# Designing a minibinder for ribosomal silencing factor RsfS

The target is ribosomal silencing factor RsfS from Candidatus Stercoripulliclostridium.

Target sequence: MEALALTELIYKVLDDKQGGDIEVVELGQSEIADYFVIATGKNFNHVRALAEEVEDKLAAQGVLATRREGLREGRWVVIDYDNVIVHIFSADTREFYCLEKLWKSRNTKSASDSKSE

Starting binder: NEYEELAKEAFKIAFLYAPLVVGLRKMVREGEISEKKAEKILKKARKYYKIGRKYPLGYEEGKPLPSKKELEKAIKDPEMKKYAKMAQEFLESQ

Backbone model:
């Protein structure tokens, strides 16, 4: 499955499961884009549920993660699909670390707005 | 609170592990580095990733918090700064 199509599926799964503040970050090399999908769960139970739903839905499409970290703690889950990496944070973790500064204000406000050349 | 500020900075370094993984995979696919070299870089960087994840992310129950020295090492180690810069470039698209 193409990375953008996979990203869109993951976005929908997270949104359908009430994931908050869902962001897609395009990682720039012009040849083939890689993506982060970043979402927030209300608490550690919701973070785990979001992660499990992503894995279940993608497995139904024949897409398996190459690695997964942090599921037990439910504070920062990473699900690695090679060219798409899913990050699911608990709300307090996301707020405490102010992580959006690493990607939001520098890369793009949205993918369509990043075109300037 | 000095400890919290160090923890936030070490966590930012830990977050950069993901773009480092992505970028190194791409370099291996394109033949720019060997798979073995990429693995060695990731293994070294993973040590600092694990330190930055401790507070309060992955090591909560019965595990000690990282010391102030561990946090400072994760932030200031020249080798980790090199990997963080590489990872940041992958994240920023240009």
């Amino acid at each position: 499955m193409e990375a953008l199509a996979l990203t869109e599926l993951i976005y929908k799964v997270l949104d359908d499961k009430q994931g908050g503040d869902i962001e897609v970050v395009e990682l720039g090399q012009s040849e083939i884009a890689d993506y982060f999908v970043i979402a927030t769960g209300k608490n550690f139970n919701h973070v785990r549920a979001l992660a499990e739903e992503v894995e279940d839905k993608l497995a139904a499409q024949g897409v398996l993660a190459t690695r997964r970290e942090g599921l037990r703690e439910g504070r920062w889950v990473v699900i690695d699909y090679d060219n798409v990496i899913v990050h699911i944070f608990s709300a307090d973790t996301r707020e405490f670390y102010c992580l959006e500064k690493l990607w939001k204000s520098r890369n793009t406000k949205s993918a369509s707005d990043s075109k300037s050349e | 609170n000095e400890y919290e500020e160090l923890a936030k900075e070490a966590f930012k370094i830990a977050f950069l592990y993901a773009p480092l993984v992505v970028g190194l995979r791409k370099m291996v696919r394109e033949g720019e580095i060997s798979e073995k070299k990429a693995e060695k870089i990731l293994k070294k960087a993973r040590k600092y990733y694990k330190i930055g994840r401790k507070y309060p992310l992955g090591y909560e129950e019965g595990k000690p918090l990282p010391s102030k020295k561990e946090l400072e090492k994760a932030i200031k180690d020249p080798e980790m700064k090199k990997y963080a810069k590489m990872a940041q470039e992958f994240l920023e698209s240009q």

All structures and changes in binding described here are computed predictions, not laboratory measurements.

## Along the target's strands

Q: What does R to Y at position 46, in the binder's helix 2, do?

A: It is expected to help. The arginine forms a salt bridge with target E69 but lies near the positive target R67. Tyrosine hydrogen-bonds to E69 and rests against it, so it probably keeps a useful partner while removing the repulsion. The mutation is kept.

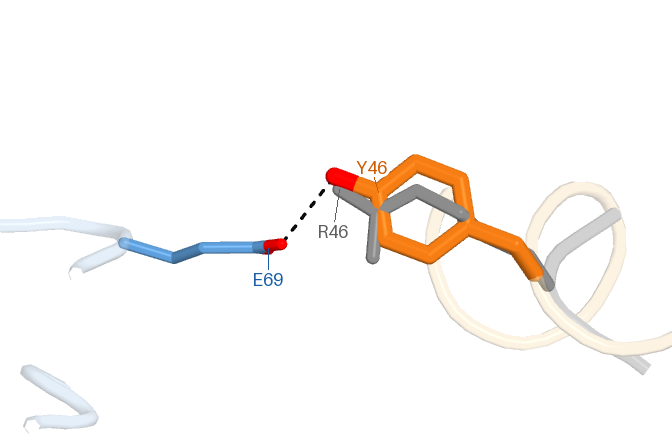
R to Y at position 46 beside target E69, with the old side chain gray, the new one orange and the target blue. In every panel, a dashed line is a polar contact in that particular model; a bond that most other predictions lack is treated as absent in the text.

Q: How does the binder fare with R to L at position 53, E to I at 60 and L to V at 91?

A: The modelled interface deteriorates sharply, and the variant is dropped. Beforehand, binder R53 and L91 make hydrogen bonds with target W76 and R106, and binder E60 touches target E73. The variant cannot be placed reliably on the target, so there are no new contacts to interpret.

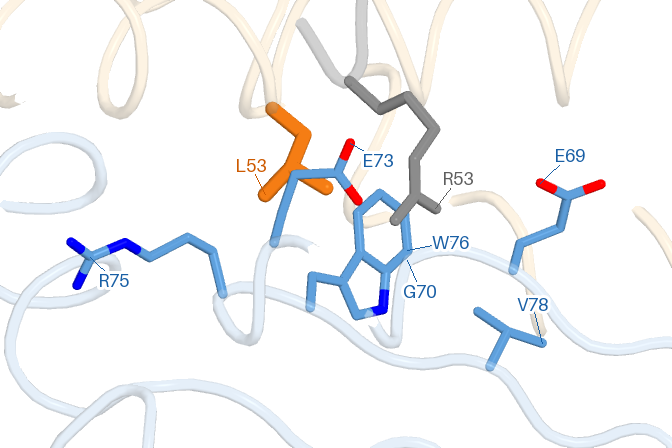
R to L at position 53, with target residues including E69, R75 and W76.

Q: What about A to N at position 18, in the binder's helix 1?

A: Predicted affinity is higher, and the asparagine stays. Alanine only touches target F36, whereas asparagine hydrogen-bonds to target R67 and leans on target H87. That polar contact seems to outweigh the loss, in this model, of the bond from binder Y46 to target E69.

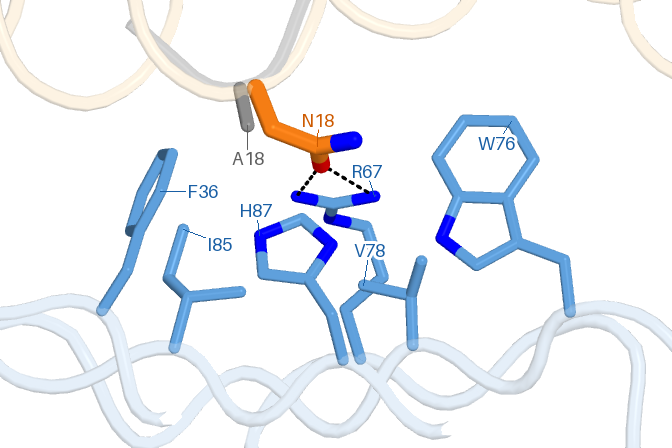
A to N at position 18, with target residues including F36, R67 and H87.

## Helices 1 and 2 of the binder

Q: What follows from P to V at position 19, E to K at 30 and L to P at 57?

A: Together they are predicted to boost binding, and all are carried forward. Binder V19 meets target F36 as the proline did, and position 30 stays out of contact. Position 57 gives up target F96 and Y97 and just grazes target R75. The contacts do not explain the gain well, though removing a proline may steady helix 1.

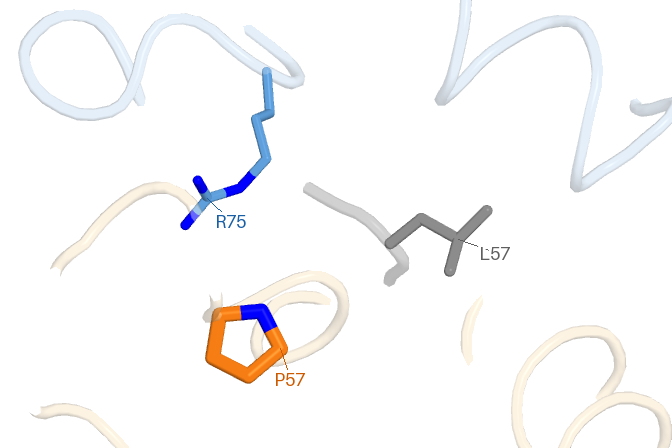
L to P at position 57 near target R75, with the old binder laid onto the new pose.

Q: And N to P at position 18, V to R at 22, P to A at 56 and P to L at 57?

A: Predicted affinity is much lower, so none is kept. Binder A56 gains a backbone hydrogen bond to target Y97, and binder L57 touches target R75, but position 18 loses its bond to target R67. Binder R22 pairs with target D34, while binder R29 and R25 lose their salt bridges to target D34 and D80. Competition among arginines or a proline within the helix could be responsible.

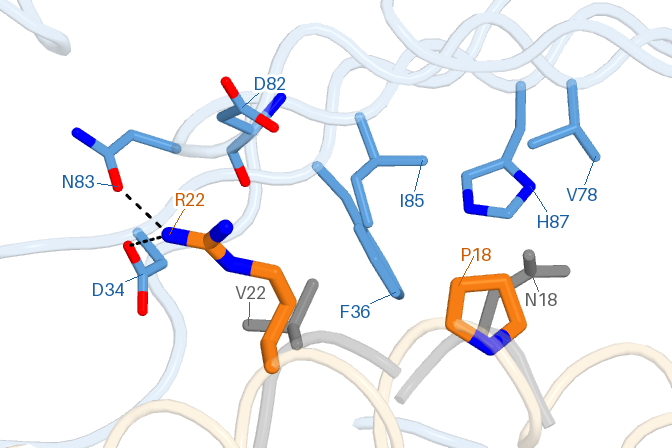
V to R at position 22 and N to P at 18, with target residues including D34, D82 and I85.

Q: What is the effect of K to V at position 8, R to L at 53 and Y to D at 59?

A: The set is expected to hurt and is discarded. Position 8 loses target F96, and position 59 loses a faint contact with target R75. Binder L53 still touches target W76, but its side chain cannot hydrogen-bond to that residue's backbone as arginine does, a plausible part of the cost.

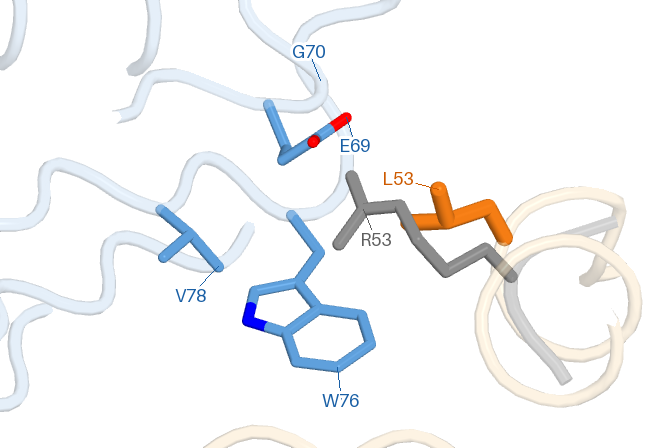
R to L at position 53, with target E69, G70, W76 and V78.

Q: How does E to D at position 60 compare with the best design so far?

A: Predicted binding is essentially unchanged, and glutamate stays. It only brushes target R75 here, so the shorter aspartate apparently gives up little by losing touch.

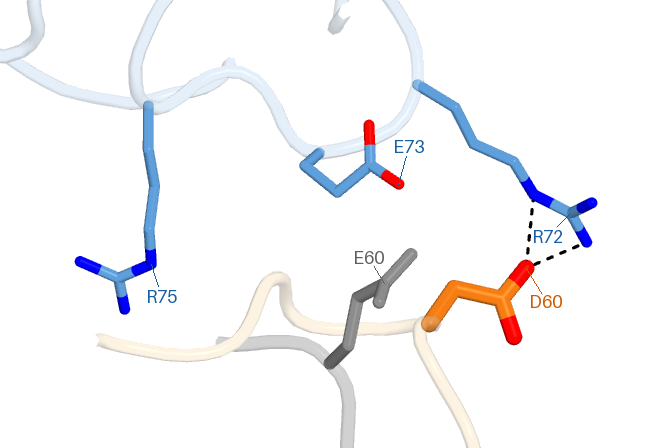
E to D at position 60, with target R72, E73 and R75.

## Facing the target's C-terminal helical region

Q: What happens with L to W at position 91, in the binder's helix 4?

A: Predicted affinity holds about level, and leucine is retained. Leucine skims target L27 and L102, while tryptophan lies against both, reaches target V25, F36, W103 and R106, and adds hydrogen bonds. These contacts do not explain the result: touching more of the target need not improve the prediction.

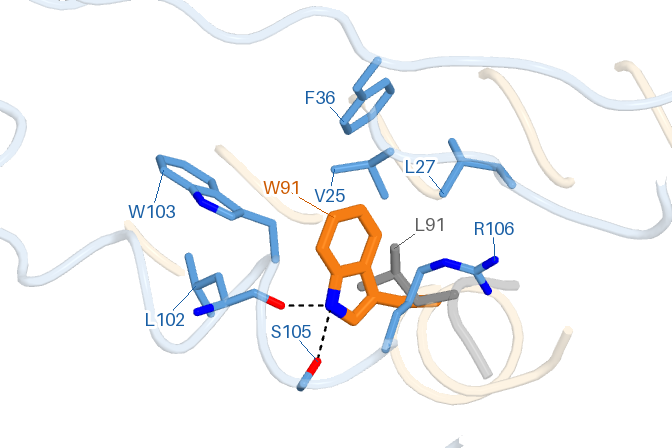
L to W at position 91, with target residues including L27, F36, L102 and W103.

Q: What comes of N to S at position 1, P to L at 56, P to N at 57 and Y to F at 59?

A: The modelled interface improves, and all four are adopted. Binder L56 trades target R75 for W76 and Y97, and binder F59 meets target F96. Binder N57 grazes target E73, and position 1 stays out of contact. Covering aromatic rings with nonpolar side chains may help, as may removing two prolines from helix 2, but the effects cannot be separated.

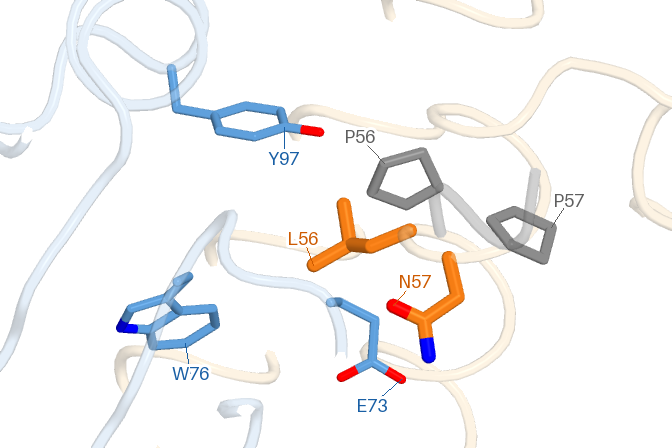
P to L at position 56 and P to N at 57 near target E73, W76 and Y97, with the old binder laid onto the new pose.

Q: How about R to L at position 53, E to Y at 60, L to S at 91 and S to N at 93?

A: This variant is predicted to diminish binding and is set aside. Binder Y60 keeps glutamate's partners, target R75 and Y97, and position 93 remains marginal. Binder S91 loses target L102 and R106, and binder L53 again lacks the bond to target W76. Every variant with L53 fares worse, although none tests it alone.

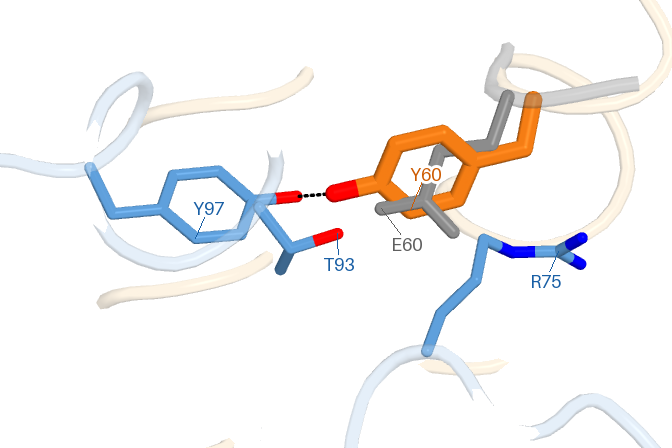
E to Y at position 60, with target R75, T93 and Y97.

## Helix 1 and the binder's periphery

Q: What do Y to F at position 3, G to L at 23 and K to R at 82 do?

A: They are expected to help, and they join the best design so far. None of these positions has a lasting target contact before or after, but binder V22 gains contact with target F36, and binder K26 settles against target D34. The benefit is presumably indirect, perhaps from a firmer helix without glycine.

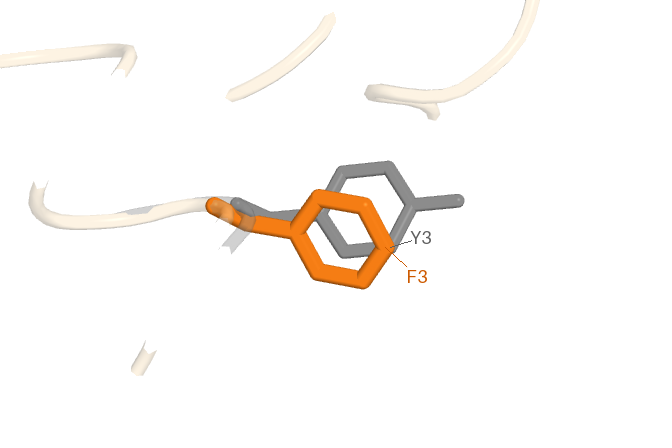
Y to F at position 3, with no target residue near enough to draw.

Q: Where do E to M at position 4, N to Y at 18, V to W at 22 and F to W at 90 lead?

A: Predicted affinity is far lower, and the variant is rejected. Positions 4 and 90 keep their partners, target F96 and L27. Binder Y18 spreads over target V78, I85 and H87 but loses the bond to target R67, which binder Y17 picks up. Binder W22 bonds to target D34, while binder K26 loses its bond to the backbone of target L27. The large rings may crowd a closely fitted helix.

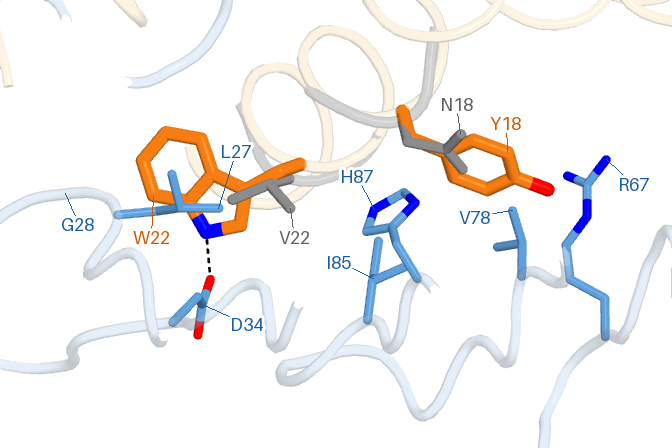
N to Y at position 18 and V to W at 22, with target residues including L27, D34, R67 and H87.

Q: What does P to L at position 66, in a binder loop, change?

A: It is expected to hurt, so proline remains. Neither residue has a steady hold on the target, though binder A7 loses target Y97. The contacts offer little explanation; proline may help shape the loop.

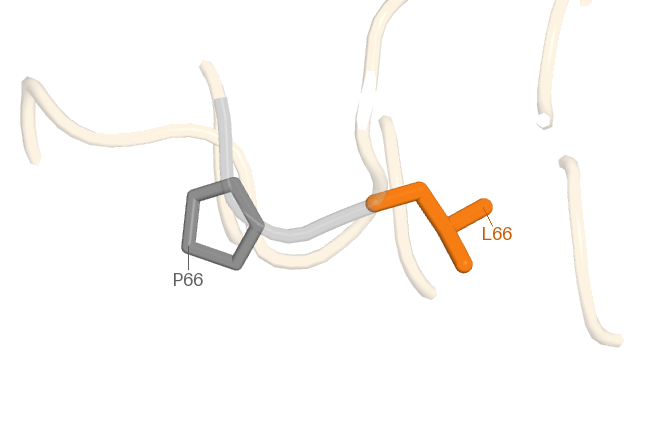
P to L at position 66, with no target residue near enough to draw.

## Around the target's acidic residues

Q: What is the result of R to K at position 29, in the binder's helix 1?

A: The modelled interface deteriorates, and arginine stays. It forms a salt bridge with target D34, whereas lysine finds no stable partner. With the charge unchanged, arginine's longer reach and broader hydrogen-bonding group probably make the difference.

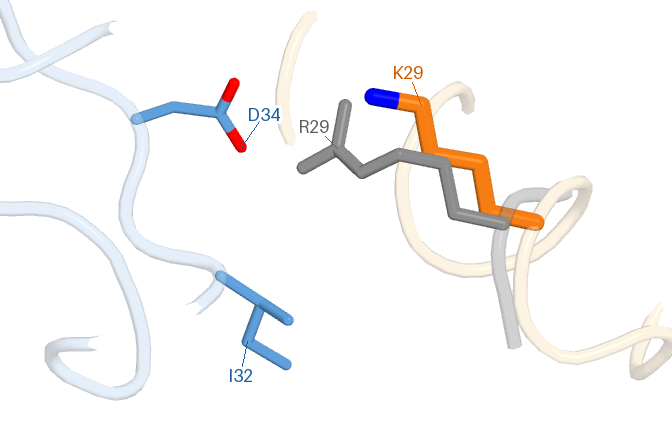
R to K at position 29, with target I32 and D34.

Q: How do Y to R at position 46, N to D at 57 and F to Y at 59 perform?

A: They are predicted to diminish binding and are not kept. Binder R46 regains its salt bridge to target E69 but again sits near target R67. Binder D57 loses asparagine's hydrogen bond to target R75 and puts a negative charge beside target E73. Binder Y59 loses target F96. Repulsion and lost nonpolar contact may both contribute.

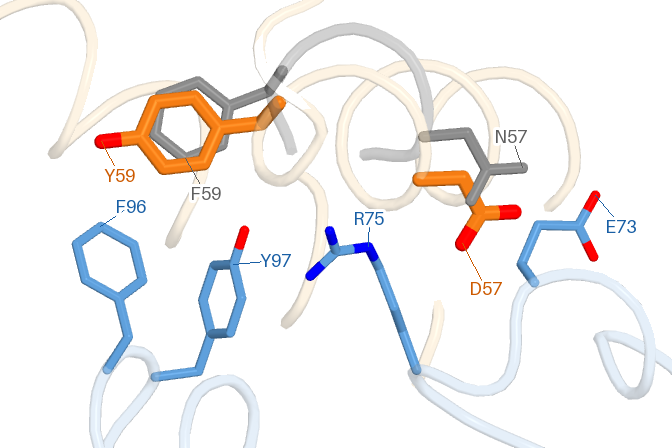
N to D at position 57 and F to Y at 59, with target E73, R75, F96 and Y97.

Q: What about R to Q at position 25, K to H at 26 and R to Y at 29?

A: The modelled interface deteriorates greatly, and the variant is dropped. Binder Q25 loses the salt bridges to target D80 and D82, and positions 26 and 29 lose theirs to target D34. Binder H26 and Y29 touch target I32, and the histidine hydrogen-bonds to target D34, but this appears a poor substitute for paired charges.

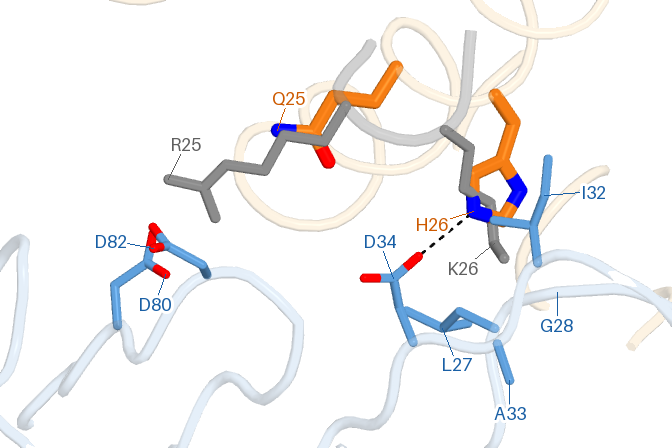
K to H at position 26 and R to Q at 25, with target residues including I32, D34, D80 and D82.

## The whole interface

The best design overall, with far higher predicted affinity than the start, is: SEFEELAKEAFKIAFLYNVLVVLLRKMVRKGEISEKKAEKILKKAYKYYKIGRKYLNGFEEGKPLPSKKELEKAIKDPEMKRYAKMAQEFLESQ

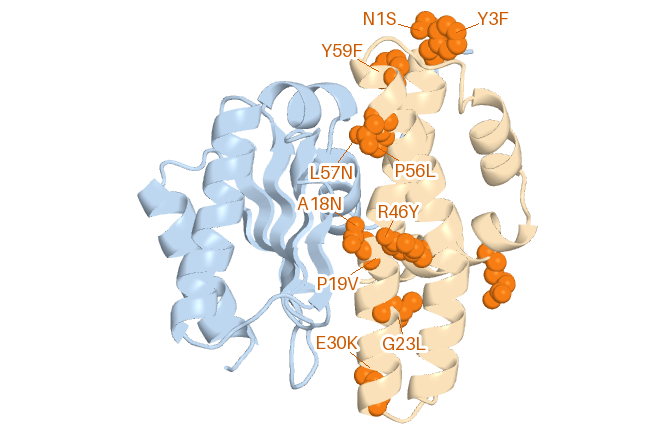
The final complex, with the target pale blue, the binder pale orange and side chains that differ from the start as orange spheres.

The predictions favor a nonpolar core flanked by matched polar groups. Binder F11 and F15, never mutated here, lie among target W76, L99, L102 and neighboring aromatic rings. Binder V19 and V22 cover target F36, while binder L56 and F59 cover target W76, Y97 and F96, though these positions are only tested in combination.

Around that core, the models favor positive binder residues R25, K26 and R29 facing target D34, D80 and D82. They also favor neutral hydrogen-bonding side chains, N18 and Y46, facing target R67 and E69, and probably binder R53 reaching the backbone of target W76.

They argue against neutralizing the binder's positive cluster, shortening its R29 to lysine or replacing its loop P66 with leucine. Less certainly, they disfavor like charges beside target R67 or E73, proline at binder position 18 and bulky rings at binder positions 18 and 22.